The starting design is a 91-residue minibinder against the toxin YoeB from a Candidatus Uhrbacteria bacterium. All structures are predictions, and each effect on binding is computed rather than measured.

Target: MPPEILRITEKKHIIPYLEARQLMQQYEKVKAQLLSGDTFRTSFKELNPQNSGIWSFRINKQFRAHSIFNGNTLRVYKIDNHQ

Starting design: QEEEEDRAEFRRIAANLRRILRRNPPESRAARGMLHFMIMAAEEAQQNPENYLGFGEDDDDEELFDNPAARRAVRELAELFRRVRRRQQRQ

Modelled complex:
């Protein structure tokens, strides 16, 4: 079971990346869902291999975020472009 | 060429990180996640360094590790990505 998500932070390059692609509104909505505990709508899951420590969540059909827990803080390290 | 040298450095760093994960895995969840992320970054950067150019912009990642070899690996990977960023900005 993952830790409860109490805060979400981003590495420095993440917000500029999202702004350049006009994803900020969708991203803020997804963060609010994660903070409310919704792991289903956001497709929040740990990536393989087992116990990798890297957690993925969906921003929209094309983009996902990769993140790592530090305590109850989830820190976003990469935005992944999947099609 | 310089790109071939970068690929070799990324490959060497990835192998070292995998060795650390196998032989002396970090105890904390955050350090394990960062180690896995670094392996992914070093391996993918051999072909597509552009996907990870934000690595090394924050200086706090090294603090997750107590193991000196892991701390050196963080510094090495950060320096390599900084070098790649500088080269791409001049092109």
């Amino acid at each position: 079971m993952p830790p409860e998500i109490l805060r979400i932070t981003e590495k420095k390059h993440i917000i500029p990346y999202l702004e350049a692609r006009q994803l900020m509104q969708q991203y803020e909505k997804v963060k609010a869902q994660l903070l409310s505990g919704d792991t289903f709508r956001t497709s929040f899951k740990e990536l393989n291999p087992q116990n990798s420590g890297i957690w993925s969540f969906r921003i929209n059909k094309q983009f996902r975020a990769h993140s790592i827990f530090n305590g109850n803080t989830l820190r976003v390290y990469k935005i992944d472009n999947h099609q | 060429q310089e790109e071939e040298e970068d690929r070799a450095e990324f490959r060497r760093i990835a192998a070292n990180l995998r060795r650390i994960l196998r032989r002396n895995p970090p105890e904390s969840r955050a350090a394990r996640g960062m180690l896995h992320f670094m392996i992914m970054a070093a391996e993918e950067a051999q072909q597509n360094p552009e996907n990870y150019l934000g690595f090394g912009e924050d200086d706090d990642d090294e603090e997750l590790f107590d193991n000196p070899a892991a701390r050196r690996a963080v510094r090495e990977l950060a320096e390599l990505f900084r070098r790649v960023r500088r080269r791409q900005q001049r092109q």

The binder's second helix lies against the target, with Ala30 on target Asn70, Met34 on Tyr77, His36 beside Ser52, and Phe37 on Tyr77 and Lys78. Binder Glu44 and Tyr52 also engage Lys78. Further along the binder, Asp58, Asp60 and Asp61 form salt bridges to a basic patch made by target Lys11 and Arg75. This design is the first reference, against which an edit is compared until a better design takes its place.

## Trial 1: Met40Tyr

Binder Met40, in the second helix, grazes target Ile54 and His66. Replacing it with tyrosine is predicted to weaken binding greatly. The variant has no reliable docked position, so its contacts cannot be read, but a rigid aromatic ring may not fit where flexible methionine does.

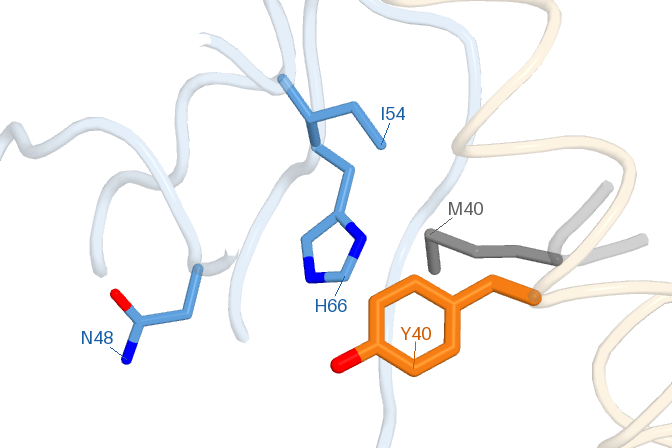
Met40Tyr near target Asn48, Ile54 and His66, with the old side chain in gray, the new one in orange and target residues in blue. In every panel, a dashed line is a polar contact in that particular model; the description keeps to bonds found in a majority of the models.

## Trial 2: Gly33Ser

Gly33, on the same binder helix, only brushes target Ser52, Gly53, Ile54 and Ile68. With serine here, computed binding is about level with the reference, and the edit is not kept. The serine rests on Gly53 and binder Phe37 gains Ile68, while binder His36 loses its contact with Pro49 and its hydrogen bond to Ser52. These changes may offset each other.

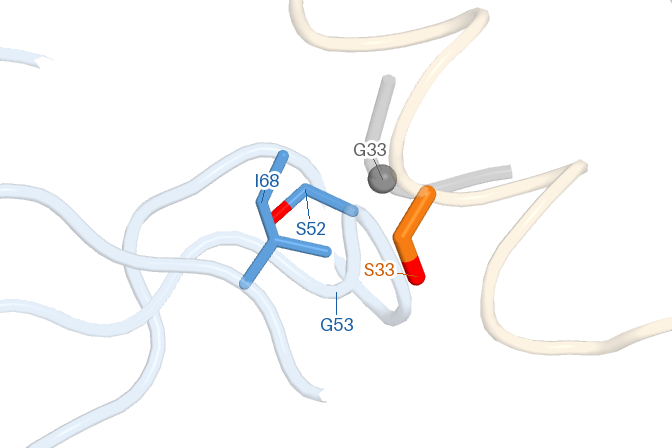
Gly33Ser with target Ser52, Gly53 and Ile68.

## Trial 3: Asp58Ile

Asp58, in a binder loop, lies against target Lys11 and Lys12, forms salt bridges with Lys11 and Arg75, and hydrogen-bonds to the Lys12 backbone. Isoleucine in its place brings a large predicted loss. No dependable pose emerges, plausibly because a hydrocarbon side chain can supply neither the charge nor the hydrogen bond.

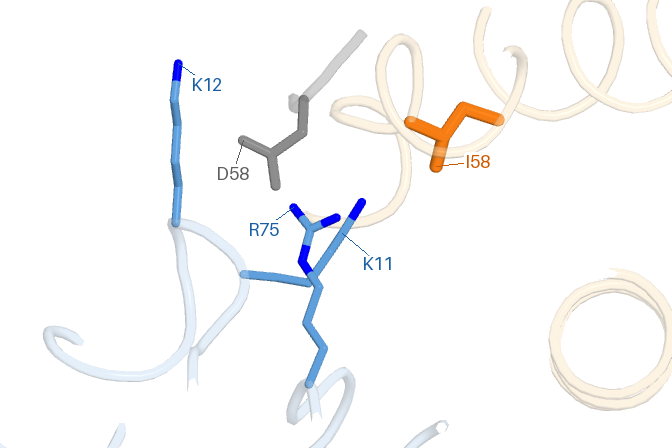
Asp58Ile, laid onto the reference pose, with target Lys11, Lys12 and Arg75.

## Trial 4: Glu79Arg

Binder Glu79 sits in the fifth helix and has no persistent contact with the target. Reversing its charge with arginine is predicted to strengthen binding, and the variant becomes the reference. The arginine makes no lasting contact either, so the interface does not explain the gain. An effect on the binder's own fold is possible.

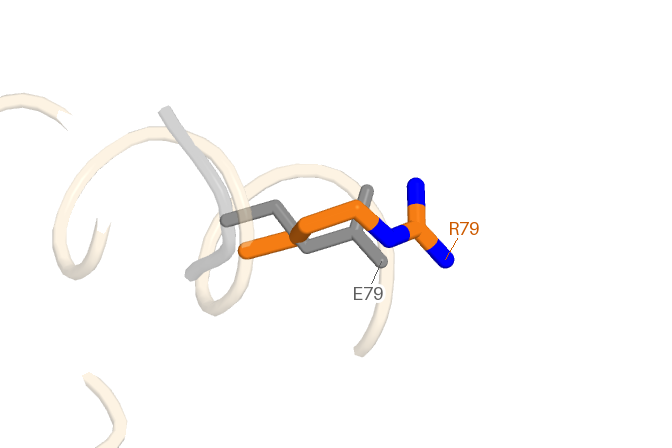
Glu79Arg, with no target residue close enough to be drawn.

## Trial 5: Asn67Asp

Asn67 lies in a binder loop and makes no regular contact with the target. The aspartate variant scores about the same as the reference and is set aside. The new side chain also stays clear of the target, which probably leaves its charge with little to act on.

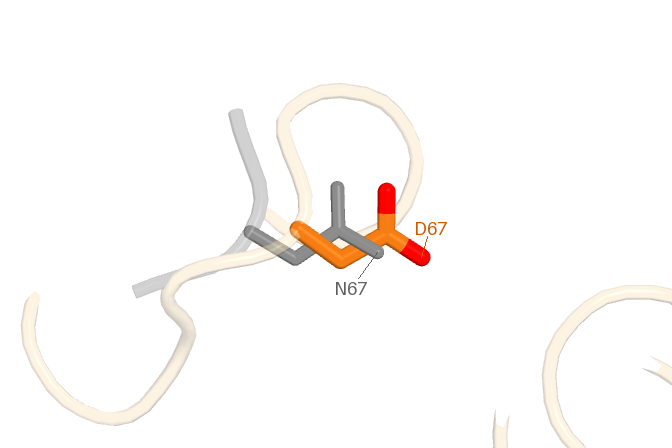
Asn67Asp, with no target residue within drawing range.

## Trial 6: Met40Tyr

Tyrosine at binder position 40 is now tried alongside Arg79, in a reference where Met40 lightly touches target Ile54. Predicted binding is much weaker. Again the complex has no trustworthy arrangement, which suggests that the ring is poorly tolerated whichever of the two residues occupies position 79.

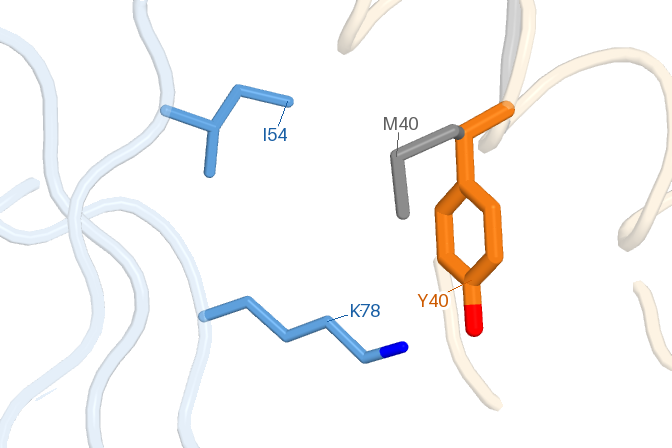
Met40Tyr, laid onto the reference pose, with target Ile54 and Lys78.

## Trial 7: Leu64Ile

Leu64, in the binder's fourth helix, makes glancing contact with target Asn70 and Tyr77. Changing it to its isomer isoleucine sends computed binding sharply down. Ile64 has no stable contact with the target, but losing so light a touch hardly accounts for the drop. Isoleucine branches next to the backbone and may disturb the helix, which also carries Asp60 and Asp61.

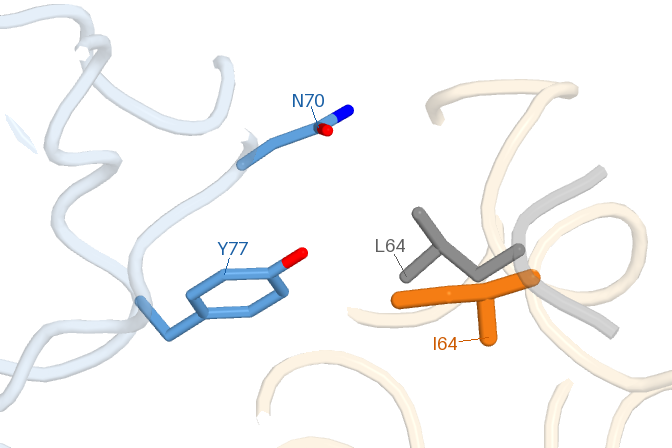
Leu64Ile with target Asn70 and Tyr77.

## Trial 8: His36Asn

Binder His36, in the second helix, sits against target Pro49, Ser52 and Ile54 and hydrogen-bonds to the Ser52 backbone. Asparagine gives a predicted gain and is carried forward into the reference. It keeps the hydrogen bond and the packing on Ser52 and Ile54, giving up Pro49. The smaller amide may make the same polar link while fitting more easily against this target loop.

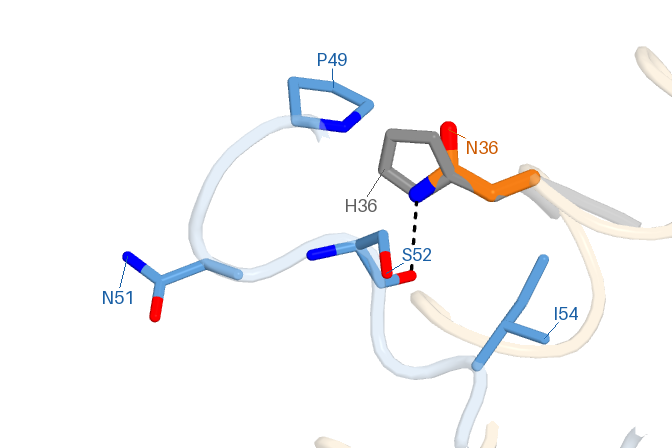
His36Asn with target Pro49, Asn51, Ser52 and Ile54.

## Trial 9: Met34Leu

Binder Met34 rests on target Tyr77 from the second helix. The leucine variant scores far above the reference and replaces it.

Leu34 reaches both Ile68 and Tyr77, and binder Phe37 gains Ile54. The backbones of binder Gly54 and Phe55 form new hydrogen bonds to target His13 and Lys11, respectively. Binder Arg29 leaves Pro3, Arg32 loses a hydrogen bond to the backbone of target Asn51, and Asp60 loses a salt bridge to Lys11. Compact, branched leucine probably fills the hydrophobic surface better and lets the binder settle into a more favorable position.

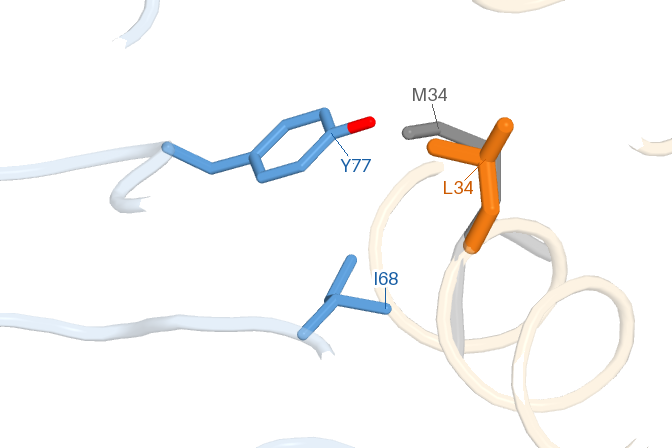
Met34Leu with target Ile68 and Tyr77.

## Trial 10: Asn36Leu

In the reference, binder Asn36 hydrogen-bonds to the backbone of target Ser52. Leucine, similar in size but nonpolar, produces a large predicted loss. It holds no steady contact, and the helix appears to shift: binder Phe37 trades Ile54 and Ile68 for His13, while Met40 meets Lys78 and Glu44 loses its salt bridge there. Histidine and asparagine can both bond to Ser52, so polarity at position 36 likely helps seat the helix.

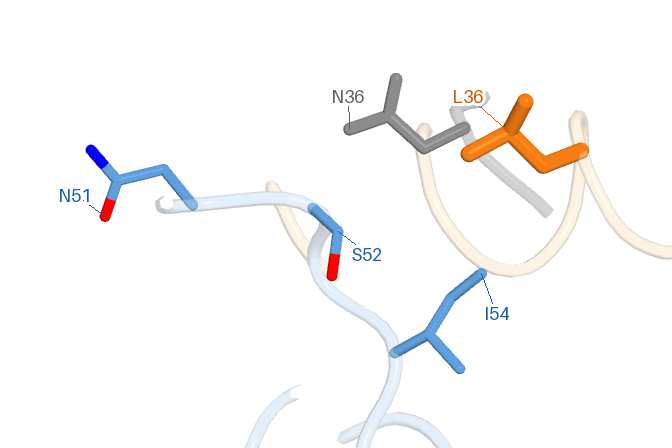
Asn36Leu with target Asn51, Ser52 and Ile54.

## Trial 11: Glu57Tyr

Glu57, in the binder's third helix, just reaches target Lys12. With tyrosine, predicted binding is far weaker. The ring only skims Lys11, and the backbone hydrogen bond to that lysine passes from binder Phe55 to Gly56. Binder Asn51 loses its packing on Lys78, and Tyr52 its hydrogen bond to it. Removing a negative charge near the lysines and adding bulk may both contribute.

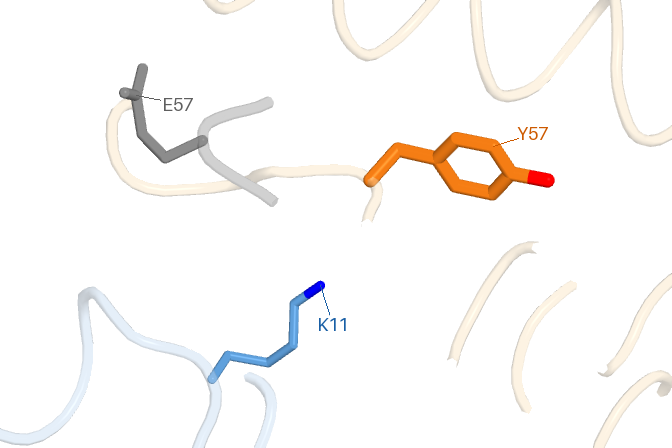
Glu57Tyr with target Lys11, the old binder laid onto the new pose.

## Trial 12: Asp61Thr

Binder Asp61, in the fourth helix, forms salt bridges with target Lys11 and Arg75, and both hydrogen-bonds to and leans on Tyr77. Threonine here is predicted to weaken binding severely. The variant finds no convincing pose. A hydroxyl can still form hydrogen bonds, but it probably cannot replace a carboxylate between positive side chains.

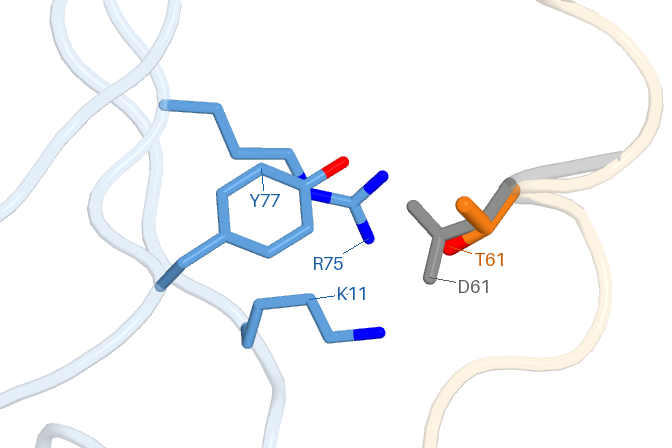
Asp61Thr, laid onto the reference pose, with target Lys11, Arg75 and Tyr77.

## Trial 13: Asp58Asn

This edit keeps the shape of binder Asp58 but removes its charge, at a site that pairs with target Lys11 and Arg75 and bonds to the Lys12 backbone. Computed binding goes down steeply.

Asn58 makes only a hydrogen bond from its backbone to Lys11. Binder Phe37 loses Ile54 and Phe55 loses Lys11 and Tyr77, although Arg29 gains target Asn51 and Glu57 gains Lys12. Taken with the isoleucine result, this points to the negative charge as the feature that matters.

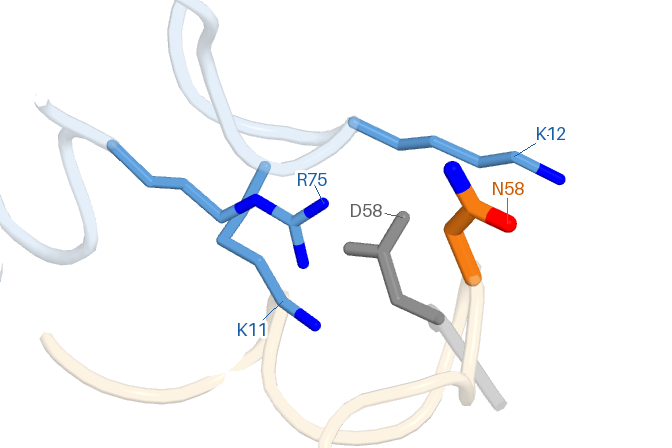
Asp58Asn with target Lys11, Lys12 and Arg75.

## Trial 14: Asp61Met

Methionine replaces binder Asp61, the partner of target Lys11, Arg75 and Tyr77. The variant scores far below the reference. Its placement on the target is too uncertain to interpret. Methionine could in principle lie against the tyrosine ring, but it offers nothing to match the salt bridges.

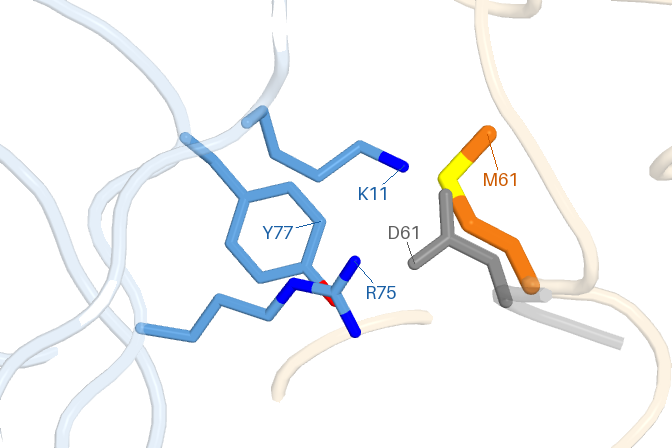
Asp61Met with target Lys11, Arg75 and Tyr77.

## Trial 15: Arg29Tyr

Arg29, in the binder's second helix, has only fleeting contact with target Met1, Asn51 and Trp55. Tyrosine leaves predicted binding essentially unchanged, and the reference stays. Tyr29 hydrogen-bonds to target Glu46 and Trp55 and packs against Gly53 and Phe69, while binder Phe55 loses Tyr77. Added contacts at this edge need not bring a net benefit.

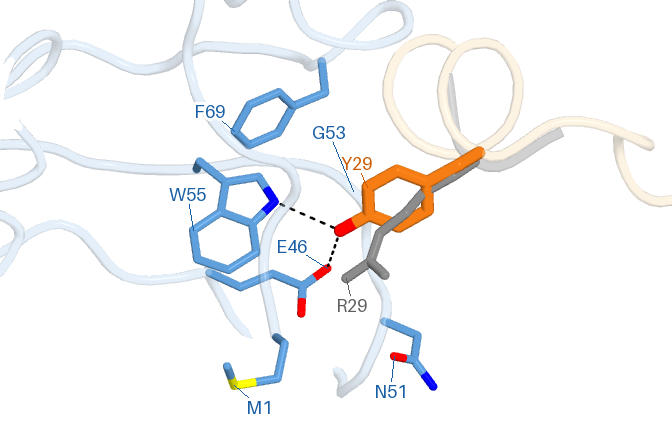
Arg29Tyr with target Met1, Glu46, Asn51, Gly53, Trp55 and Phe69.

## Trial 16: Phe55Leu

Binder Phe55, in the third helix, rests on target Tyr77 and hydrogen-bonds through its backbone to Lys11. The leucine variant scores on a par with the reference and is not adopted. Leu55 lies against His13 instead, and binder Glu57 gains Lys12. Binder Leu34 and Phe37 lose Ile68, and Glu44 loses its bridge to Lys78. The contacts do not explain why these losses cost so little, but the ring appears dispensable.

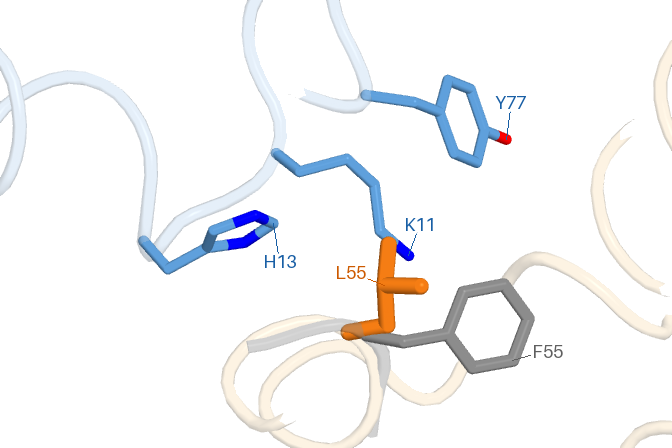
Phe55Leu with target Lys11, His13 and Tyr77.

## Trial 17: Gly54Leu

Binder Gly54, also in the third helix, hydrogen-bonds through its backbone to target His13. Giving it a leucine side chain leads to a large predicted loss. Leu54 packs on His13 in place of that bond, binder Phe55 loses Lys11 and Tyr77, and Arg29 regains Pro3. Glycine may permit a close approach or a backbone shape that leucine cannot adopt.

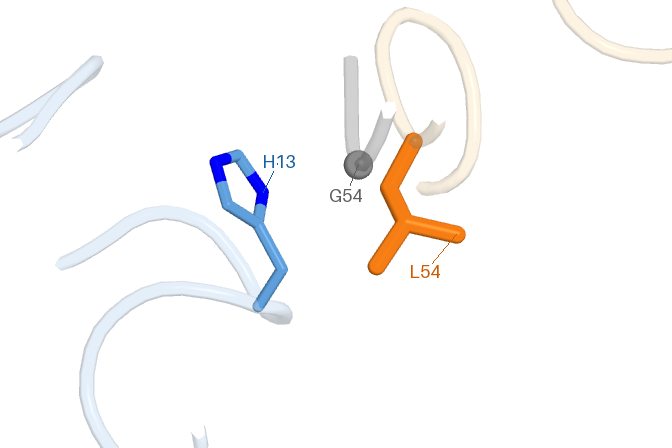
Gly54Leu with target His13.

## Trial 18: Asp61Lys

Lysine reverses the charge of binder Asp61, which bridges target Lys11 and Arg75 and bonds to Tyr77. Computed binding falls heavily. No well-defined complex results, consistent with repulsion from the basic patch. Since neutral threonine and methionine also fare badly, loss of the carboxylate is the likely common cause.

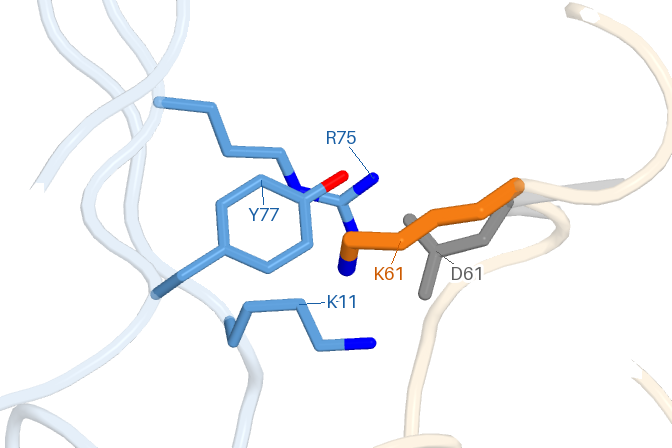
Asp61Lys, laid onto the reference pose, with target Lys11, Arg75 and Tyr77.

## Trial 19: Leu34Ala

Binder Leu34, which covers target Ile68 and Tyr77, is shortened to alanine. The edit is predicted to weaken binding greatly. Ala34 hardly reaches either residue, and binder Asn51 loses Lys78, though Phe55 gains packing on Lys11. Leucine outperforms both methionine and alanine, suggesting that this site rewards the right shape as well as enough hydrophobic bulk.

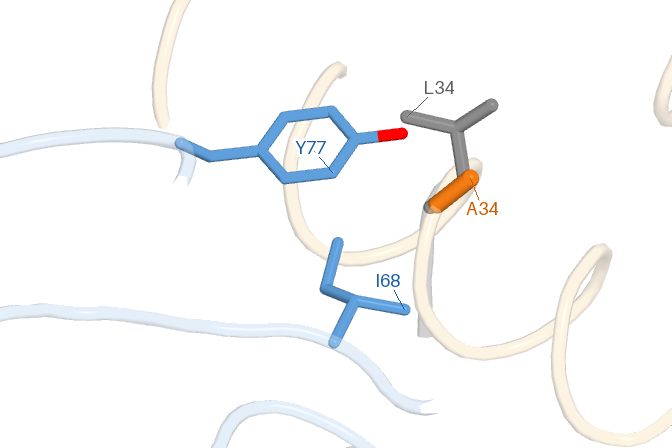
Leu34Ala with target Ile68 and Tyr77.

## The final design

The best design overall carries Met34Leu, His36Asn and Glu79Arg. Its predicted binding is far stronger than that of the starting design, and its interface is modelled with confidence.

Final design: QEEEEDRAEFRRIAANLRRILRRNPPESRAARGLLNFMIMAAEEAQQNPENYLGFGEDDDDEELFDNPAARRAVRELARLFRRVRRRQQRQ

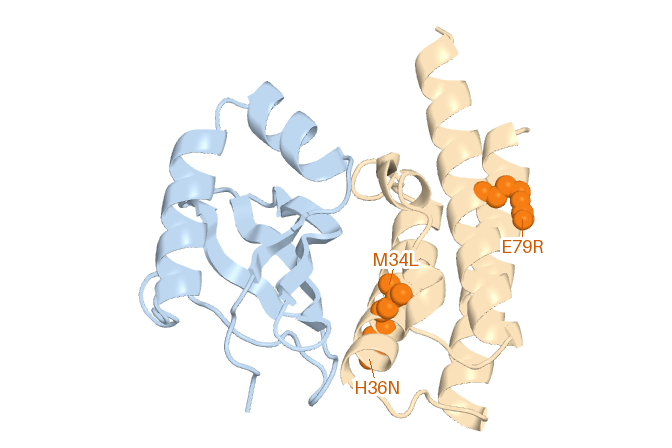
The whole final complex, with the target in pale blue, the binder in pale orange and the side chains that differ from the start as orange spheres.

## What the target wants from a binder

The predictions favor a hydrophobic helix face paired with an acidic patch. Binder Leu34 and Phe37 together cover target Ile54, Ile68 and Tyr77, with leucine the best residue tried at 34. Beside them, position 36 favors a small polar side chain that can bond to the target's Ser52 backbone. Aspartates at binder positions 58 and 61 meet Lys11 and Arg75, and every replacement tried at either brings a large predicted loss. Binder Asp60 also pairs with Arg75, and Glu44, Asn51 and Tyr52 surround Lys78, though these binder residues and Phe37 are not tested by any edit.

The predictions also favor keeping glycine at binder position 54, whose backbone bonds to His13, and arginine at 79, for reasons the contacts do not reveal. Positions 29, 33, 55 and 67 tolerate the substitutions tried without a predicted gain. The changes to avoid are removing the negative charge at 58 or 61, shrinking 34, making 36 nonpolar and adding bulk at 54. Tyrosine at 40 or 57 and isoleucine at 64 are also disfavored, even though the residues they replace only graze the target.